Scientist: A phenylalanine sits in a loop of this target, just after a pair of glycines, with acidic helices nearby. The target is a YCII-related domain-containing protein from Actinomycetes, possibly a single domain of it: MAAYAVTYAYVPENDEMAAIRPTHVDFLKNLHEQGTLLISGRLTECDPLGALLIIKGDSVEEVEAIMDQDPIYSGGFVSERLVRLWNVAFGAIAEKN

The starting design is a 69-residue minibinder: SRAELRRKIAESRTVLGHLAANIARNEAKLAAGGNSERLQRIYENTLRKTKQFQAGARELLAERERALQ

Modelled complex:
């Protein structure tokens, strides 16, 4: 398995997006507990606002299929999602635990 | 307010449109075949979770529509 960089660009904040965020967080927590999500964080000081998520998988297609489960994406609150193989040159990615 | 409720109904309908598109993509991936066993399970799980979200979103829309009447 390899590490994939998933970036989100969000639509402008609205009430439905805010309402789904706890469910989105629960989705990420489950992936992290499974060891599938390595790192995630919100991207700010930018427009649109976004997120970076580092996901373990065997292919771009597999990671896209996994991330299609994310309710903030499937509900239409992500205007652009990119999934790319992340070939780490420097540093180490911390594993869950 | 009624204006706020109408806005929320429009948002619910937009969410349902996106969920329908997600479901259709995943159904197409399953119908096309050729998936590894692992990828097949992922698509099946994605479809199941998205349909659960859709059911909840449909129920919320119905509640909002009743409240507007």
């Amino acid at each position: 398995m390899a590490a994939y960089a998933v970036t989100y660009a969000y639509v402008p904040e609205n009430d439905e997006m805010a309402a789904i965020r706890p469910t989105h967080v629960d989705f990420l927590k489950n992936l992290h507990e499974q060891g599938t999500l390595l790192i995630s964080g919100r991207l700010t000081e930018c427009d649109p606002l976004g997120a970076l998520l580092i996901i373990k998988g065997d292919s771009v297609e597999e990671v896209e299929a996994i991330m299609d489960q994310d309710p903030i994406y499937s509900g239409g609150f992500v205007s652009e999602r990119l999934v790319r193989l992340w070939n780490v040159a420097f540093g180490a990615i911390a594993e869950k635990n | 307010s009624r204006a706020e409720l109408r806005r929320k109904i429009a948002e619910s309908r937009t969410v349902l449109g996106h969920l329908a598109a997600n479901i259709a993509r995943n159904e197409a991936k399953l119908a096309a075949g050729g998936n590894s066993e692992r990828l097949q399970r992922i698509y099946e799980n994605t479809l199941r979770k998205t349909k659960q979200f859709q059911a909840g979103a449909r129920e919320l829309l119905a509640e909002r529509e009743r409240a507007l009447q």

How do the two meet?

Colleague: All structures and outcomes here are computed, so a change in binding is a prediction and never a measurement. The binder's first helix lies along the target's S74, G75, G76 and that phenylalanine, F77. Its second runs along the target helix that carries E61, E62, A65 and Q69, and reaches as far as E16.

Scientist: Take R25Y, in the binder's first helix. The arginine only grazes the target's D68 and Y73. What does tyrosine do?

Colleague: It is predicted to destabilize the complex severely. No reliable pose emerges, so there are no new contacts to read. Such light contacts hardly explain the size of the loss, though a positive charge near D68 may matter.

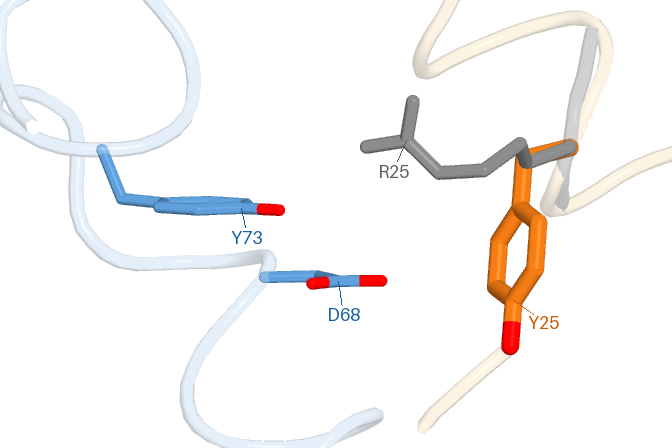
R25Y on the earlier design's pose near target D68 and Y73, with the old side chain gray, the new one orange and target residues blue. Here and below, any dashes link polar atoms that lie close in one sampled model; some don't hold up in repeat predictions, and the text doesn't count them.

Scientist: What about L39Y, in the second helix, where the leucine rests against the target's E61 and E62?

Colleague: Predicted binding is greatly reduced, and the binder cannot be placed with confidence. The leucine lies against the face of a target helix, which may leave too little room for a long, rigid ring.

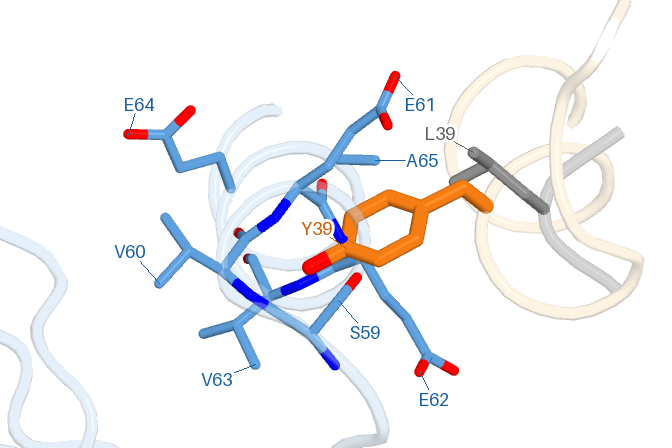
L39Y laid onto the earlier pose, beside target residues S59 through A65.

Scientist: Binder K29 forms a salt bridge with the target's E61. How does K29A fare?

Colleague: Predicted binding is reduced. The alanine makes no lasting contact, and the binder adopts a different pose. That suggests the bridge helps to set where the first helix lies.

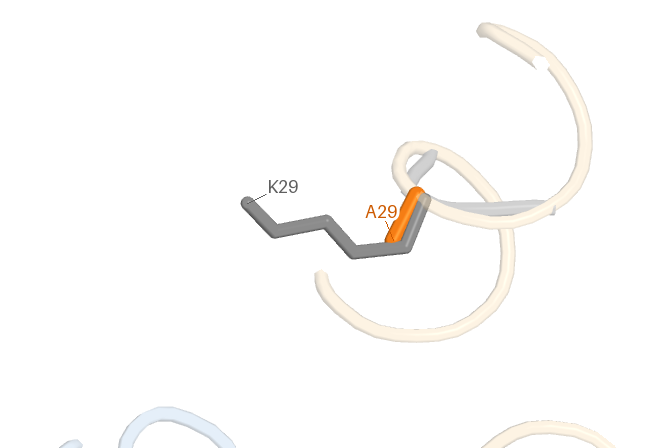
K29A with the old binder laid onto the new pose, and no target residue close enough to draw.

Scientist: V15L adds one carbon to the binder's valine, which packs against the target's F77. What happens?

Colleague: The edit is predicted to destabilize the complex strongly. Leucine lies against G75 instead of F77. Elsewhere, binder R38 picks up the target's M1, and binder E4 is no longer close to the like charge of target D15. Losing the aromatic partner is a plausible cause: leucine is just as nonpolar as valine, but it branches farther from the backbone.

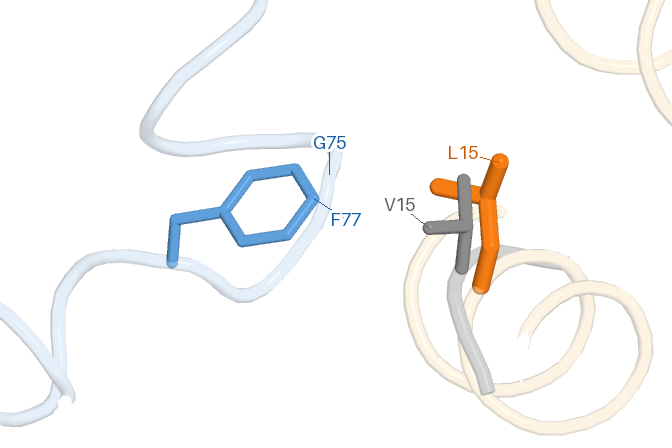
V15L with target G75 and F77.

Scientist: And K29T, which puts a small polar residue in place of the lysine paired with target E61?

Colleague: This variant has reduced predicted binding. The pose is different, and threonine only brushes the target's Q69. A hydroxyl on a short side chain presumably supplies neither the reach nor the charge that E61 calls for.

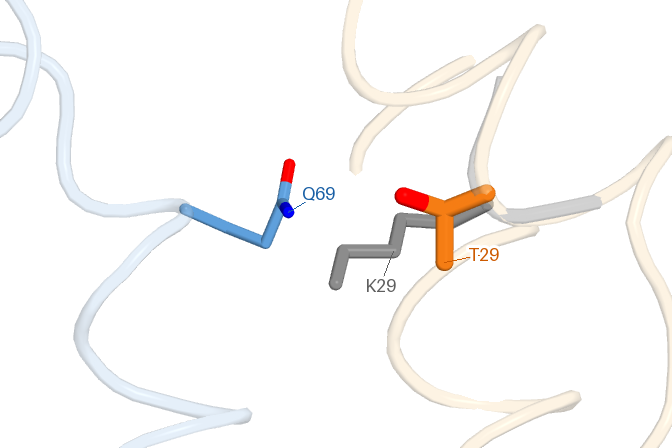
K29T near target Q69, with the old binder laid onto the new pose.

Scientist: Binder H18 lies against the target's G75 and G76. What comes of H18L?

Colleague: A large drop in predicted binding, with no trustworthy pose. Glycines leave their backbone exposed, and a flat, polar ring may suit that surface better than a branched hydrocarbon that cannot form hydrogen bonds.

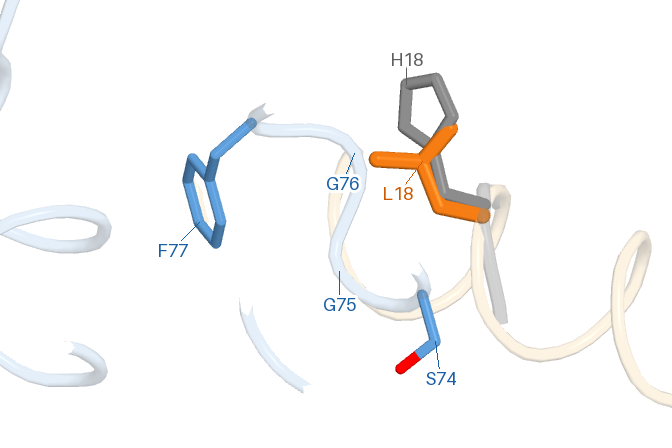
H18L laid onto the earlier pose, with target S74, G75, G76 and F77.

Scientist: Next is E11Q. The binder's glutamate packs against the target's E16, which puts their negative charges close together.

Colleague: That edit is predicted to stabilize the complex, and the variant becomes the best design so far. Glutamine still packs against E16, and the close approach of binder E4 to target D15 also disappears. The likely gain is relief of repulsion, since the amide keeps nearly the same shape without the charge.

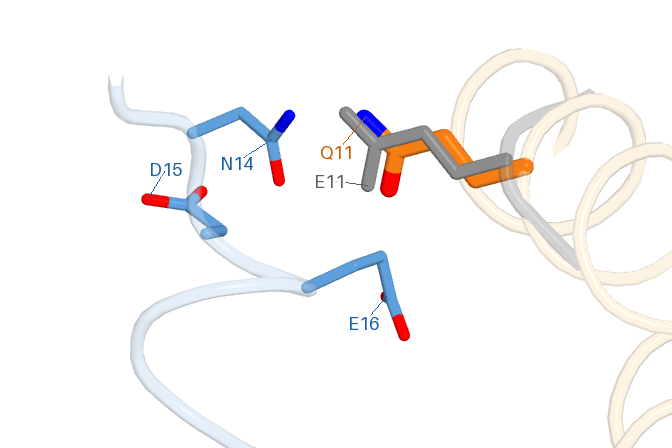
E11Q with target N14, D15 and E16.

Scientist: With Q11 carried forward, consider T46K. The binder's threonine hydrogen-bonds to the target's Q69 and the backbone of A65, and packs against D68 and Q69.

Colleague: Predicted binding is sharply reduced, and no dependable pose is found. Lysine might look attractive beside an aspartate, but threonine sits close enough to reach the target's backbone. A long side chain probably crowds that spot while giving up the hydroxyl's bonds.

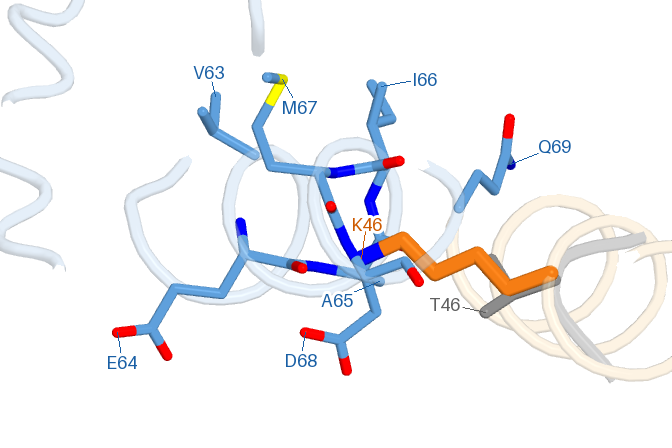
T46K laid onto the earlier pose, alongside target residues V63 through Q69.

Scientist: Binder R38 makes salt bridges with the target's D58 and E62, and also packs against E62. How does R38Y compare?

Colleague: It is predicted to destabilize the complex greatly. Tyrosine does find partners, packing against target M1, E62 and I66 and hydrogen-bonding to T36 and the backbone of K56. But the pose shifts, and binder Q11, L19 and N22 lose their contacts with target E16, S74 and the D68 backbone, respectively. The local gains apparently cannot repay the lost charge pairing and the disturbance along the first helix.

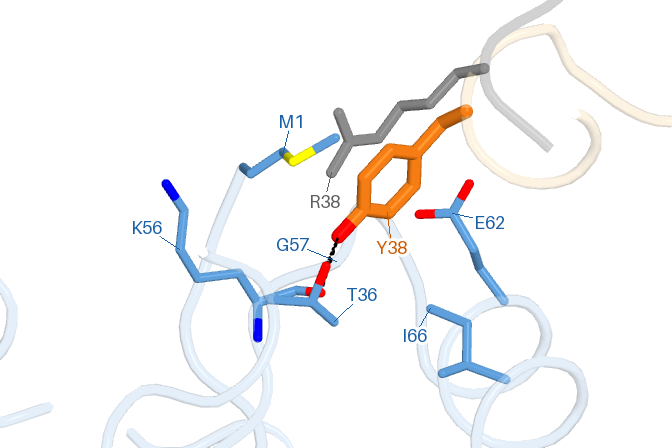
R38Y with target M1, T36, K56, G57, E62 and I66, the old binder laid onto the new pose.

Scientist: What about R38N, a small amide in place of the arginine that bridges to target D58 and E62?

Colleague: Predicted binding is again much reduced. Asparagine holds no steady contact. Binder H18 also lets go of target G75, N22 of the D68 backbone, and K49 of Q69. Polarity alone seems insufficient here, and the arginine may steady contacts well beyond its own.

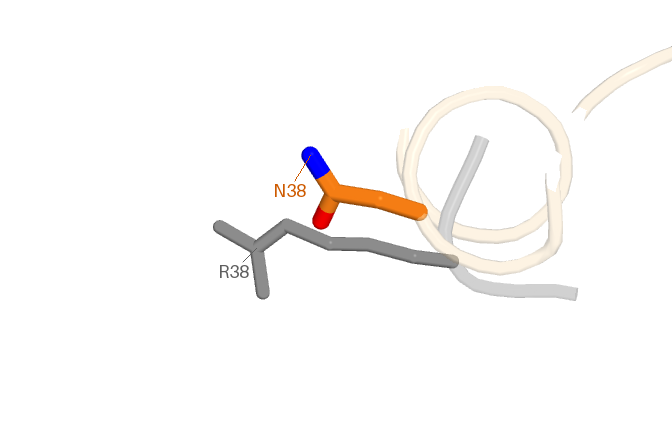
R38N with the old binder laid onto the new pose, and no target residue within drawing range.

Scientist: Near the end of the second helix, binder R64 forms a salt bridge with the target's E16. What does R64V do?

Colleague: The prediction is a strong destabilization of the complex. Valine has no persistent partner, and the binder takes up a different pose. The bridge probably pins this end of the interface, which a short, uncharged side chain cannot do.

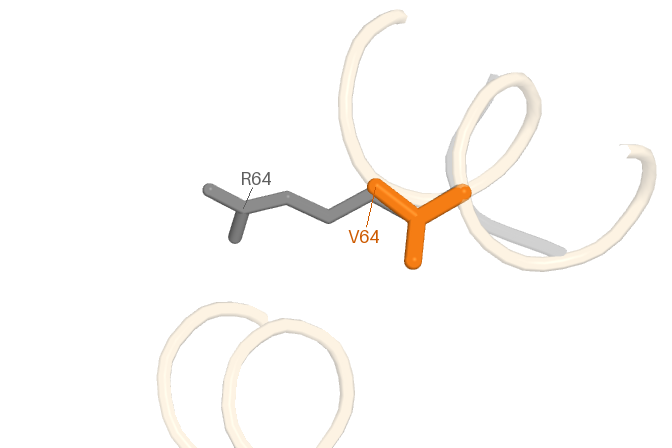
R64V with the old binder laid onto the new pose, and no target residue near enough to appear.

Scientist: I42V removes one carbon from a binder residue that packs against the target's E62, A65 and I66. Does that register?

Colleague: It does, as reduced predicted binding. Valine touches the same residues, so the identity of the partners doesn't explain it. The smaller side chain may simply fill the space less well.

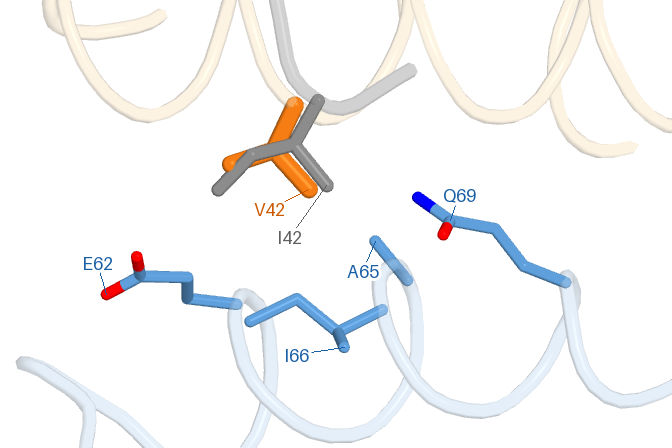
I42V with target E62, A65, I66 and Q69.

Scientist: Then L39W, at the binder leucine that rests on target E61 and E62?

Colleague: Tryptophan is predicted to destabilize the complex severely, and leaves no credible pose. Together with the tyrosine result, that points to limited room for aromatic bulk, though it says nothing about smaller residues.

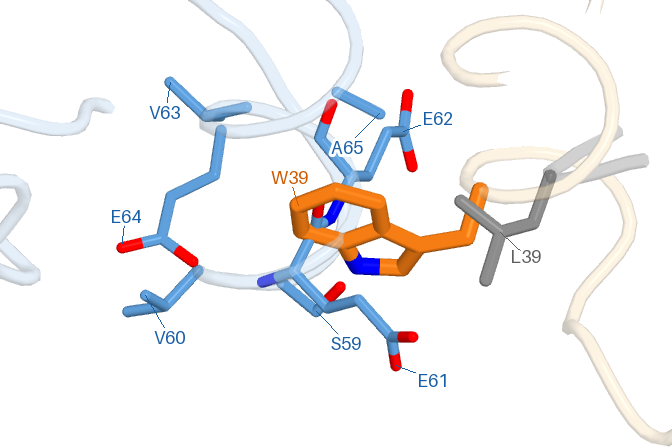
L39W laid onto the earlier pose, next to target residues S59 through A65.

Scientist: R38L puts a nonpolar side chain where the binder's arginine pairs with target D58 and E62 and leans on E62. What is the result?

Colleague: Predicted binding is reduced by a wide margin, and the binder's placement becomes uncertain. Aromatic, small polar and aliphatic replacements all fare badly here. Each lacks the positive charge, which is probably what this acidic patch needs.

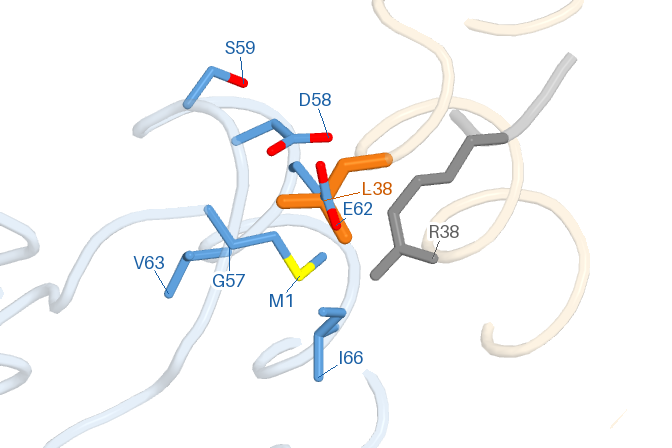
R38L laid onto the earlier pose, with target M1, G57, D58, S59, E62, V63 and I66.

Scientist: K49E reverses a charge in the second helix, where the binder's lysine packs against the target's Q69. How does that go?

Colleague: Predicted binding is improved, making this the best design so far. The glutamate hardly touches Q69, but the pose shifts. Binder V15 adds packing against target G76, while H18 hydrogen-bonds to the G76 backbone and packs against S79. In exchange, binder Q11 leaves target E16, H18 leaves G75 and L19 leaves S74. The benefit may come from this reseating on the loop, although the contacts don't show why glutamate brings it about.

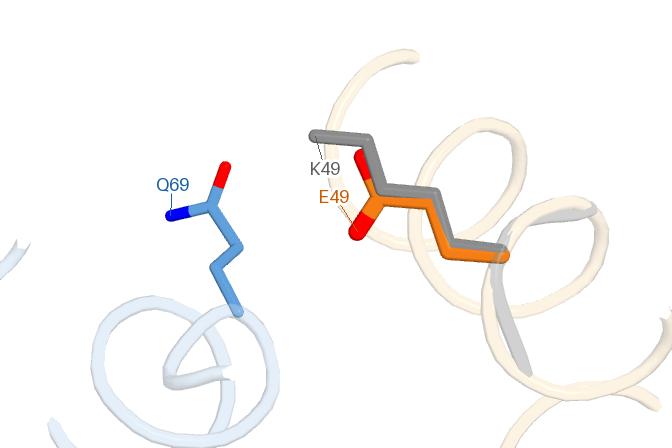
K49E near target Q69, with the old binder laid onto the new pose.

Scientist: The binder now carries Q11 and E49, and its V15 packs against the target's G76 and F77. What about V15R?

Colleague: Arginine is predicted to stabilize the complex, so this variant takes over as the best design so far. It keeps the packing on G76 and F77 and adds a hydrogen bond to the backbone of G75. Binder R25 also comes to pack against target Y73. Unlike leucine, arginine seems able to preserve the F77 contact while offering a polar group to exposed backbone. The two edits are made on different backgrounds, however, so the comparison is imperfect.

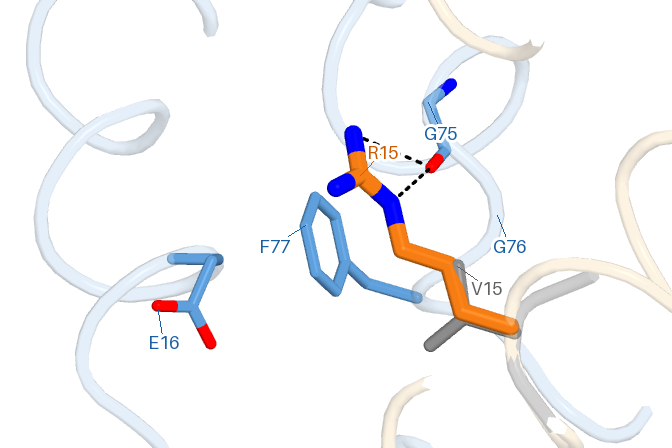
V15R with target E16, G75, G76 and F77.

Scientist: On that design, K29G removes the side chain that bridges to the target's E61. What follows?

Colleague: It is predicted to destabilize the complex. Glycine keeps no steady contact, and binder Y43 loses its packing against target A65. Glycine can also loosen a helix, but alanine and threonine fall short too, so the missing salt bridge is the likelier shared cause.

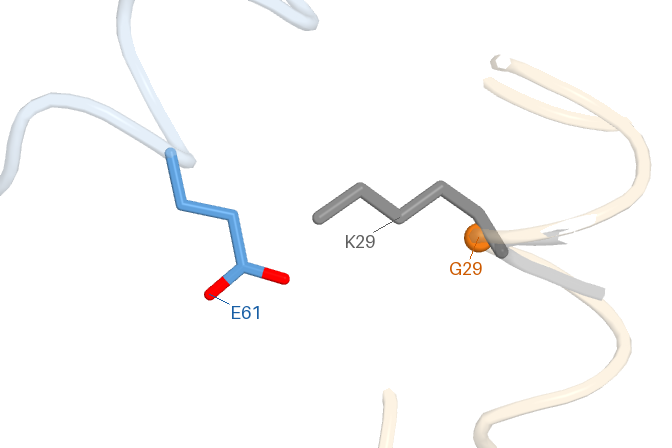
K29G with target E61.

Scientist: Which design comes out best overall?

Colleague: The one with E11Q, K49E and V15R. Its predicted binding is greatly improved over the start, and its interface is modelled with confidence. Its sequence is: SRAELRRKIAQSRTRLGHLAANIARNEAKLAAGGNSERLQRIYENTLRETKQFQAGARELLAERERALQ

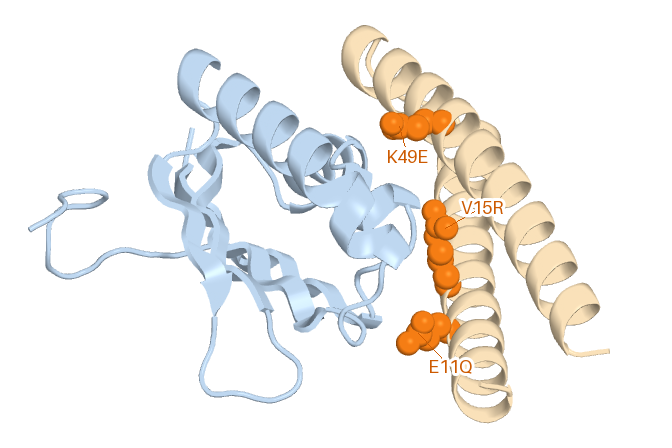
The whole final complex, with the target pale blue, the binder pale orange and the side chains that differ from the start as orange spheres.

Scientist: So what does this target want from a binder?

Colleague: The predictions favor long, positive side chains facing its acidic residues. In the final design, binder K29 pairs with target E61, R38 with E62, R64 with E16, and R25 with D68. Along the target's G75, G76 and F77, they favor side chains that both pack and hydrogen-bond to backbone, as binder R15 and H18 do. Against the target helix bearing A65 and D68, they favor a close fit, with isoleucine at binder position 42 and compact threonine at 46. Neutral glutamine is preferred to glutamate at 11, and glutamate to lysine at 49, perhaps through its effect on the pose.

The predictions argue against a negative charge beside target E16, large aromatics at binder position 39, leucine at 15 or 18, and trading a salt bridge for extra packing.